# Mutating an antibody Fv against a YdhG-like protein

The target is the YdhG-like domain-containing protein from Furfurilactobacillus siliginis: MKLADVVTTYIESFDEPVRSRLEAVRALVHQLVPDVTEKIGYQMPAFVDQGRNLIYIGGFKDHLGVFPGVVDDQFAEYRTGKGTLQFKNNVPLPMDVIAQVVKAKHSALLKK

The starting Fv, numbered sequentially along each chain: VH: QVQLVESGPEMRKPGESLKISCKTSGYTADVSFIAWVRQLPGKGLQWMGIILVGSSLKRYHPSVQGHVTMSTDSSLTTAYLQWSSLKASDTGIYYCARIDVDFDEEPTLYSWGQGTLVTVSS VL: DIQLTQSPDSLAVSLGERATINCKSSQSLLDYYNVDYTLAWYQHKSGQPPKLLFFWASNRASGVSDRFSGSGSGTDFTLTIDNLQAEDVALYYCQHSLYMISNFGQGTKLEIK

Predicted complex (target, then binder):
């Protein structure tokens, strides 16, 4: 089983709307960072760019989690705890916000 | 810094049900997991499974898949391990362990409960 | 799933000497980025919960003596205890994290010679 297959298996283990939301974020990451690769880390999908972790995504009972581990006031509406971004299942998924997170993480990696 | 308090010792007969608990507090990490690990008489440590706190994600070791159920309460402060039908071979010590992951910090921390002795005999 | 085989099953070492415990995995645990628990080491004393010694093969857990060291990668891993003390008598386990399923090694009993 290839690593990409294990991420698909993870996503397909969820019911809607979480399954579609996870797949939408997965597709967005590949669109924004074409060379990104996938793995399972900490029991959830991780996206890796040039040897560094870009983001993790996880399905939760009432939300989709995105883990950049970054505290930034522009994302405060979605931030909980130590920097987890949570996107409630009962509201539209803000793909533009998620894209900004991915772009910010990608830019930070390029500067290194 | 994280404390886990497991429920007290249990004595049961084969075929009976049982639910043991692991209460924890002080969630401050980005993501937390609860793992269950057991030690059967004369055996080493056996990983039984893991649950992602606040998620439907559960992973069971094949040796216990279908025999036990892991769950959490709605407040996410208590994790459970339960059997619908105990076997004598379930006799052992059951530990819960909490794994905290902070994606912007260095190490993942492990905290262990004190263990729950489960005795299953006729 | 990935199996871990420890060697030796038991060993006896004199106080002040070096104990060496090996762990071999059935498949490479090398994660390109090492962000997961690829390999961990535990000390387990009777009547106590297990104690984490190392994660990611060589990263020392808080409160673990510098007499302990972890090394290795891929399929071969080593736990070393220098200047052995009486309080080091215990069972020692390696553990891996596959993306879904984890296993412990069978354990190694360490005794004072």
């Amino acid at each position: 089983m290839k690593l990409a297959d294990v991420v698909t298996t993870y996503i397909e283990s969820f019911d809607e709307p979480v399954r579609s939301r996870l797949e939408a974020v997965r597709a967005l990451v590949h669109q924004l960072v074409p060379d990104v690769t996938e793995k399972i880390g900490y029991q959830m999908p991780a996206f890796v760019d040039q040897g560094r972790n870009l983001i993790y995504i996880g399905g939760f009972k009432d939300h989709l989690g995105v883990f950049p581990g970054v505290v930034d006031d522009q994302f405060a509406e979605y931030r909980t705890g130590k920097g987890t971004l949570q996107f409630k299942n009962n509201v539209p998924l803000p793909m533009d916000v998620i894209a900004q997170v991915v772009k910010a993480k990608h830019s930070a990696l390029l500067k290194k | 810094q994280v404390q886990l308090v497991e429920s007290g010792p249990e004595m049961r007969k084969p075929g009976e049900s049982l639910k043991i608990s692991c209460k924890t507090s002080g969630y401050t990490a980005d993501v937390s997991f609860i793992a269950w690990v057991r030690q059967l008489p004369g055996k080493g440590l056996q990983w039984m499974g893991i649950i992602l706190v606040g998620s439907s994600l559960k992973r069971y070791h094949p040796s216990v898949q279908g025999h036990v159920t892991m769950s959490t309460d709605s407040s996410l402060t208590t994790a459970y391990l339960q059997w619908s039908s105990l076997k004598a071979s379930d006799t052992g010590i059951y530990y819960c362990a909490r794994i905290d992951v902070d994606f912007d910090e260095e190490p993942t921390l492990y905290s262990w409960g004190q263990g729950t002795l489960v005795t299953v005999s006729s | 799933d990935i199996q871990l085989t420890q060697s030796p099953d038991s060993l006896a070492v004199s106080l002040g000497e070096r104990a060496t415990i090996n762990c071999k995995s059935s498949q490479s645990l090398l994660d390109y980025y090492n962000v997961d628990y690829t390999l961990a080491w535990y000390q387990h004393k009777s009547g106590q919960p297990p104690k984490l010694l190392f994660f990611w093969a060589s990263n020392r857990a808080s409160g673990v003596s510098d007499r302990f060291s972890g090394s290795g990668s891929g399929t071969d891993f080593t736990l070393t205890i220098d200047n052995l003390q009486a309080e080091d008598v215990a069972l020692y386990y390696c553990q891996h994290s596959l993306y879904m399923i984890s296993n412990f090694g069978q354990g190694t009993k360490l005794e004072i010679k």

All structures and outcomes here are predictions, with no binding measurements behind them.

1. What does VH D30Y + VL Y33F + VL D36Q do to the starting design? Predicted affinity falls sharply. In CDR-H1, VH D30 hydrogen-bonds to target T84, while the two CDR-L1 residues only graze the stretch around target K39. A bulky tyrosine may be unable to keep that bond, but the variant cannot be placed reliably on the target, so its contacts are unknown.

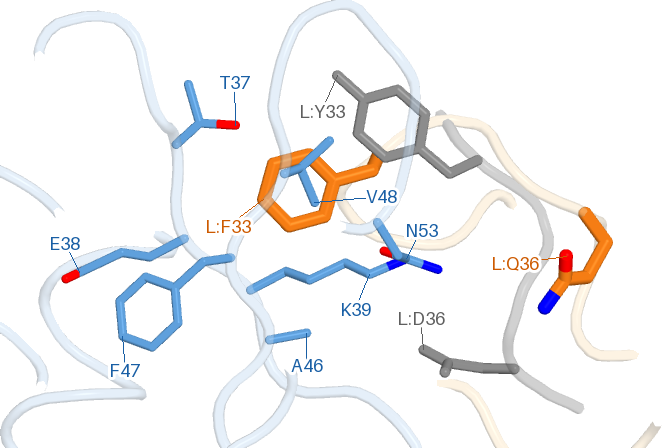
VL Y33F + VL D36Q overlaid on the earlier pose, with old side chains gray, new ones orange and target T37, E38, K39, A46, F47, V48 and N53 blue. Only one of the repeated predictions is pictured each time, with dashes for its possible hydrogen bonds; the text follows the consensus of the predictions, so the two can differ.

2. How does VH T28M + VH I50V + VH D104E fare? It scores below the starting design, and its position is uncertain. Originally, VH I50 rests against target Q43, VH D104 meets target G69, and VH T28 brushes target K82. Valine is one carbon shorter and glutamate one longer than the residues they replace, so either could upset a close fit.

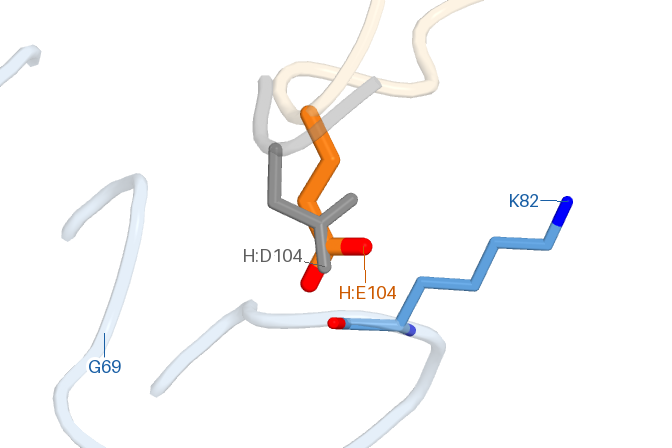
VH D104E beside target G69 and K82.

3. What follows from VH D102Q + VL D36I + VL Y99T? The variant underperforms badly in silico and finds no dependable binding mode. Neutral glutamine cannot keep the salt bridge from VH D102 in CDR-H3 to target K82, and threonine lacks the ring that VL Y99 sets against target V6. Either loss could contribute, as could removing the charge at VL 36.

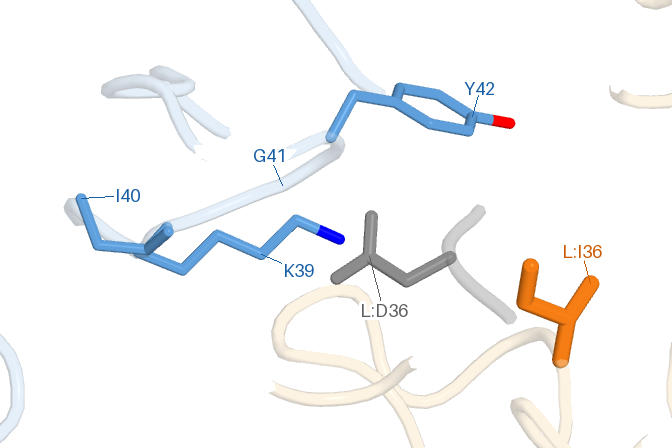
VL D36I overlaid on the earlier pose, near target K39, I40, G41 and Y42.

4. What if a negative charge moves along CDR-H1, through VH T28D + VH D30N? The result scores far below the starting design. Asparagine could in principle still hydrogen-bond to target T84, and the new aspartate might lie near target K82. With no trustworthy structure for the variant, the contacts do not explain the drop.

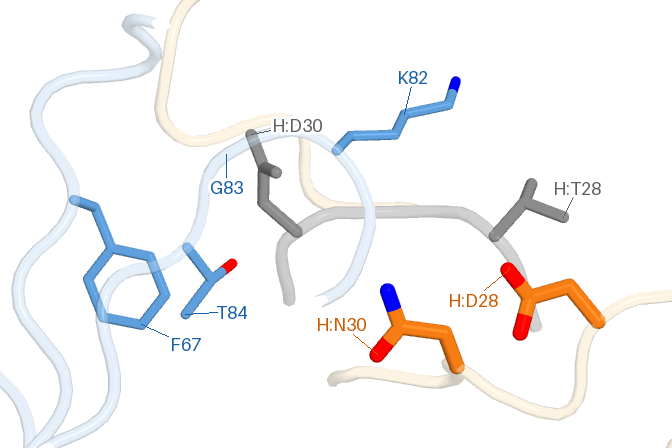
VH T28D + VH D30N overlaid on the earlier pose, with target F67, K82, G83 and T84.

5. Where does VH S55I + VL L98P lead? The modelled interface deteriorates severely, leaving the pose unresolved. VH S55 in CDR-H2 hydrogen-bonds to the backbone of target G59 and lies against F60, and isoleucine has no hydroxyl to offer there. VL L98 has no lasting target contact, but proline could distort CDR-L3.

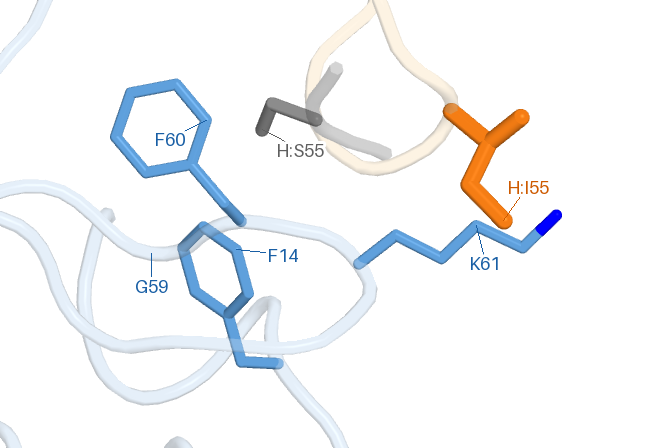
VH S55I overlaid on the earlier pose, among target F14, G59, F60 and K61.

6. What is the effect of VH F33L + VH F103G? Predicted affinity falls steeply. VH F33 in CDR-H1 presses on target Y42 and Q43, while VH F103 in CDR-H3 nestles among target Y42, Y56 and F67. The new contacts are uncertain, but removing both rings probably leaves this aromatic patch poorly covered.

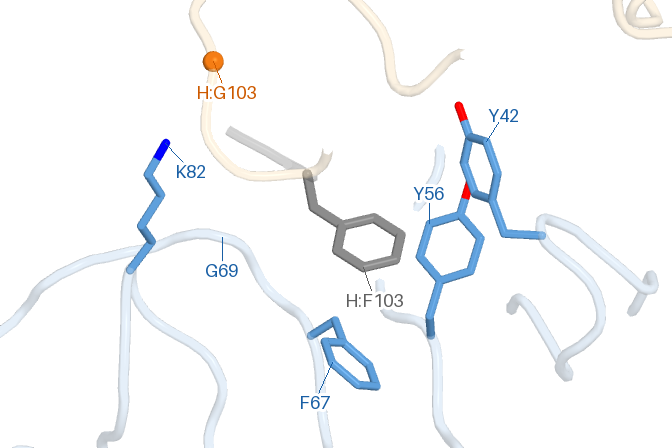
VH F103G overlaid on the earlier pose, with target Y42, Y56, F67, G69 and K82.

7. How do the larger side chains of VH V31L + VL V35M compare? They underperform in silico, so the starting design remains the best design so far. VH V31 fits against target M44 and F67, whereas VL V35 only skims target K39. Leucine keeps the hydrophobic character but may crowd that spot, though no reliable pose confirms it.

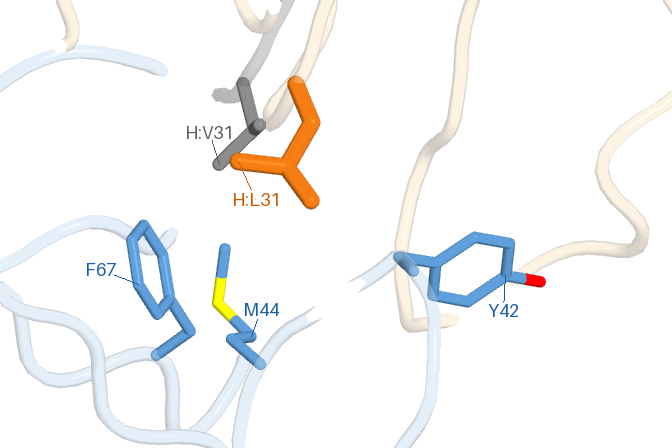
VH V31L beside target Y42, M44 and F67.

8. What happens with VH S56P + VH V101I + VL Y32E? Predicted affinity rises, and this becomes the best design so far. Where serine only grazes target F14, VH P56 lies against target F14, F60 and K61; its nonpolar ring plausibly suits those aromatics and may stiffen CDR-H2. VH I101 keeps the contact with target Y42, and VL 32 has no stable partner before or after. Elsewhere, VL N34 gains contact with target K39 and a backbone hydrogen bond to I40, which VL V35 also meets. The three mutations share the credit.

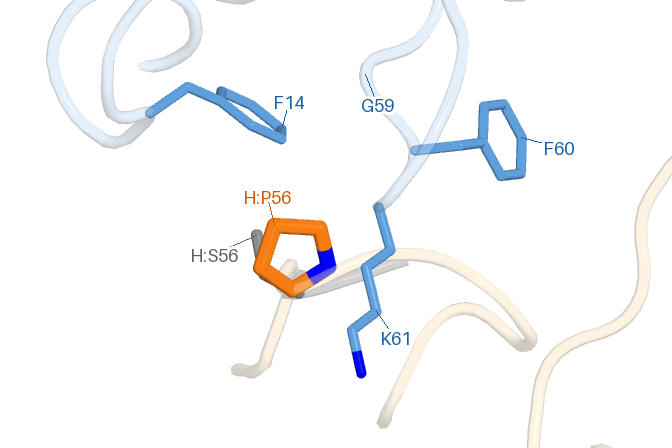
VH S56P with target F14, G59, F60 and K61.

9. On this new background, what does VH F103S + VL D36G bring? It scores far below the best design so far, with no clear placement. Serine removes the ring facing target Y42, Y56 and F67. VL D36 by now forms a salt bridge with target K39 and a backbone hydrogen bond with I40; glycine forfeits the charge and may loosen the loop.

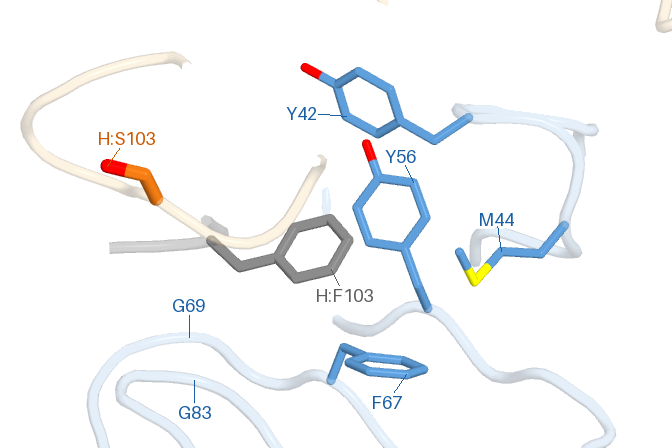
VH F103S overlaid on the earlier pose, among target Y42, M44, Y56 and F67.

10. How does the design respond to VH V31P + VH P56D? The modelled interface deteriorates greatly, and the new arrangement is uncertain. Aspartate would bring a charge to where VH P56 meets target F14 and F60. Proline at VH 31 may also bend CDR-H1 away from target M44 and F67.

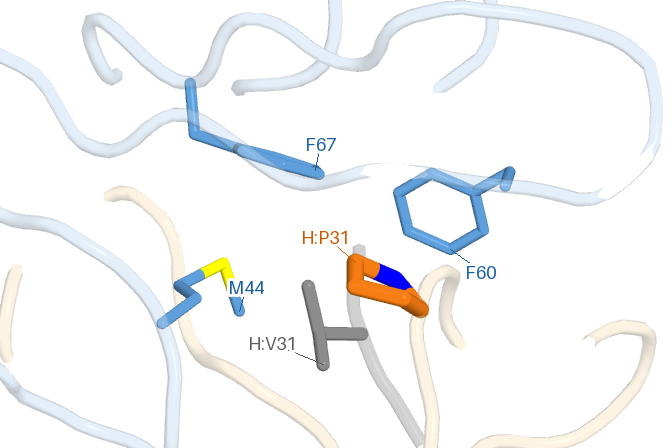
VH V31P overlaid on the earlier pose, near target M44, F60 and F67.

11. What comes of VH S55I + VL D36W? Predicted affinity falls a long way, and no convincing pose emerges. These side chains can supply neither the hydrogen bond to target G59 nor the salt bridge to target K39. Both variants containing VH S55I fare poorly, which suggests a preference for serine, although neither tests it alone.

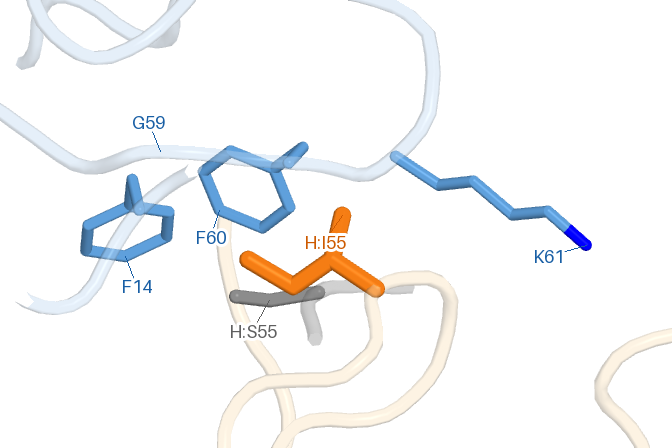
VH S55I superimposed on the earlier pose, beside target F14, G59, F60 and K61.

12. What do the added acids of VH Y27D + VH R59E do? The variant scores below the best design so far. VH 27 makes no persistent contact in either form, VH 59 loses a faint touch on target Y10, and VH D30 gains packing against target T84. These small shifts do not account for the decline.

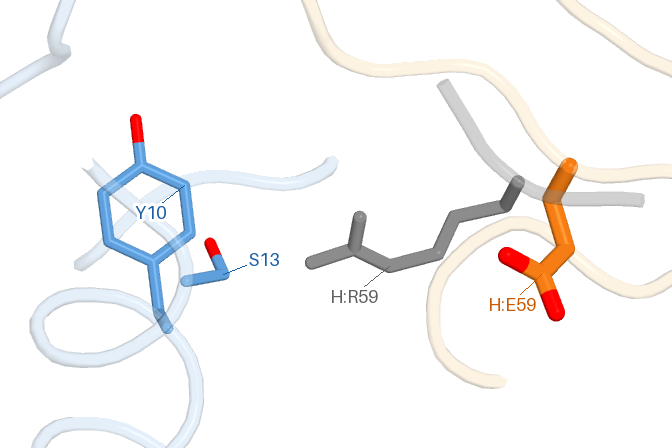
VH R59E near target Y10 and S13.

13. How does VH P56S + VH D102S turn out? It underperforms in silico. Restoring serine at VH 56 trades packing against target F14, F60 and K61 for a glancing contact with F14. On this background VH 102 has no regular target partner as either residue, so losing proline is the likelier cause.

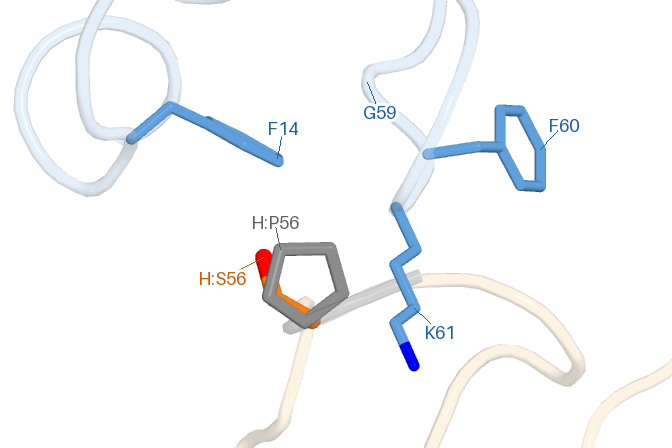
VH P56S with target F14, G59, F60 and K61.

14. What if two CDR-L1 neighbours swap, in VL E32Y + VL Y33E? The modelled interface improves, and both mutations are carried forward. The restored VL Y32 lies against target M1 and L3, hydrophobic residues that probably suit a ring better than the unengaged glutamate. VL 33 exchanges its contact with target L3 for a backbone hydrogen bond to M1 and packing against K2, whose positive charge may favor glutamate. VL N34 adds contacts with target K2 and V6 and a hydrogen bond to the L3 backbone, while VL V35 lets go of target I40.

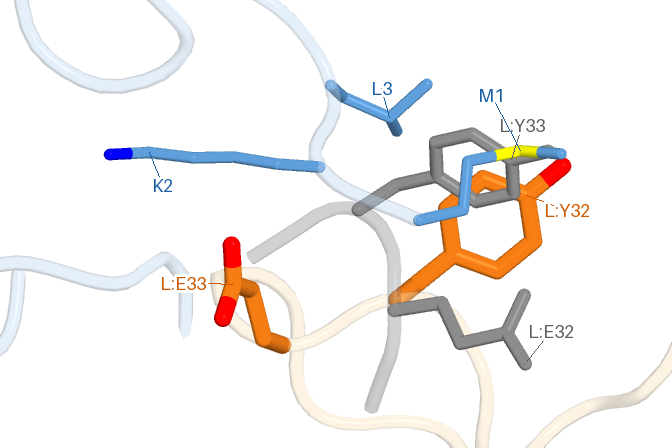
VL E32Y + VL Y33E beside target M1, K2 and L3, with the old binder overlaid on the new pose.

15. What results from VH R59Y + VL I101T? It outperforms the best design so far in silico and replaces it. VH Y59 settles against target Q43, which arginine only brushes, perhaps because the ring offers a broad, flat face. VL 101 in CDR-L3 has no sustained contact either way, though its contribution cannot be excluded. VH L52, L57 and D104 gain contacts with target M44, F14 and G69, respectively, while VL N34 loses packing against target L3 and V6.

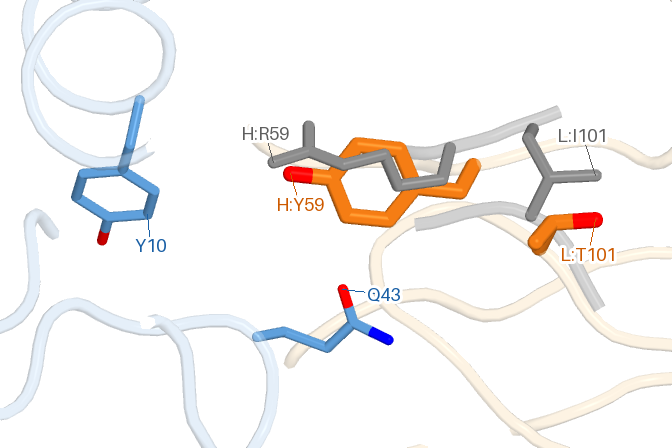
VH R59Y + VL I101T, shown with target Y10 and Q43.

Variant 15 is the best overall and scores far above the start, carrying VH S56P + VH R59Y + VH V101I + VL Y33E + VL I101T: VH: QVQLVESGPEMRKPGESLKISCKTSGYTADVSFIAWVRQLPGKGLQWMGIILVGSPLKYYHPSVQGHVTMSTDSSLTTAYLQWSSLKASDTGIYYCARIDIDFDEEPTLYSWGQGTLVTVSS VL: DIQLTQSPDSLAVSLGERATINCKSSQSLLDYENVDYTLAWYQHKSGQPPKLLFFWASNRASGVSDRFSGSGSGTDFTLTIDNLQAEDVALYYCQHSLYMTSNFGQGTKLEIK

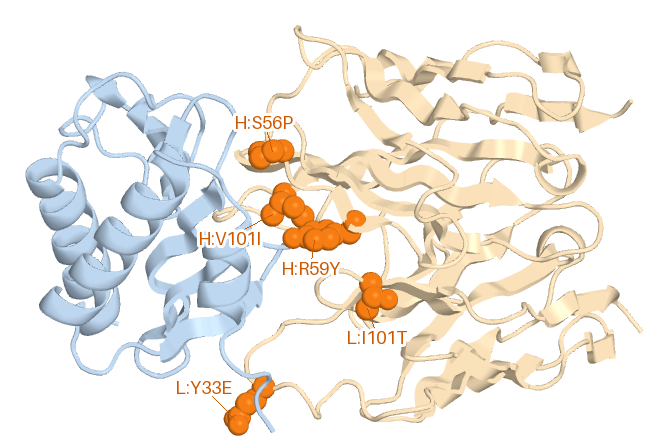
The whole final complex, with the target pale blue, the binder pale orange and side chains that differ from the start as orange spheres.

Against this target, the predictions favor aromatic and hydrophobic side chains over target Y42, M44, Y56 and F67, supplied by VH V31, F33, I101 and F103. In CDR-H2 they favor nonpolar VH L52, P56 and L57 around target F14 and F60, and an aromatic VH Y59 against target Q43. Small polar residues complete the modelled fit: VH D30 bonds to target G83 and T84, VH S55 to the target G59 backbone, and VL D36 pairs with target K39. Target K82 also has an acidic partner, now VH E105. In CDR-L1, the favored order is tyrosine at VL 32 and glutamate at VL 33 along the target's N-terminus, with VL N34 bonding to the backbone of target L3 and I40.

The predictions disfavor variants that strip the central aromatic rings, replace VH D30, VH S55 or VL D36, put leucine or proline at VH 31, or make VH 56 polar. Because every mutation is tested alongside others, each of these single-position preferences remains an inference.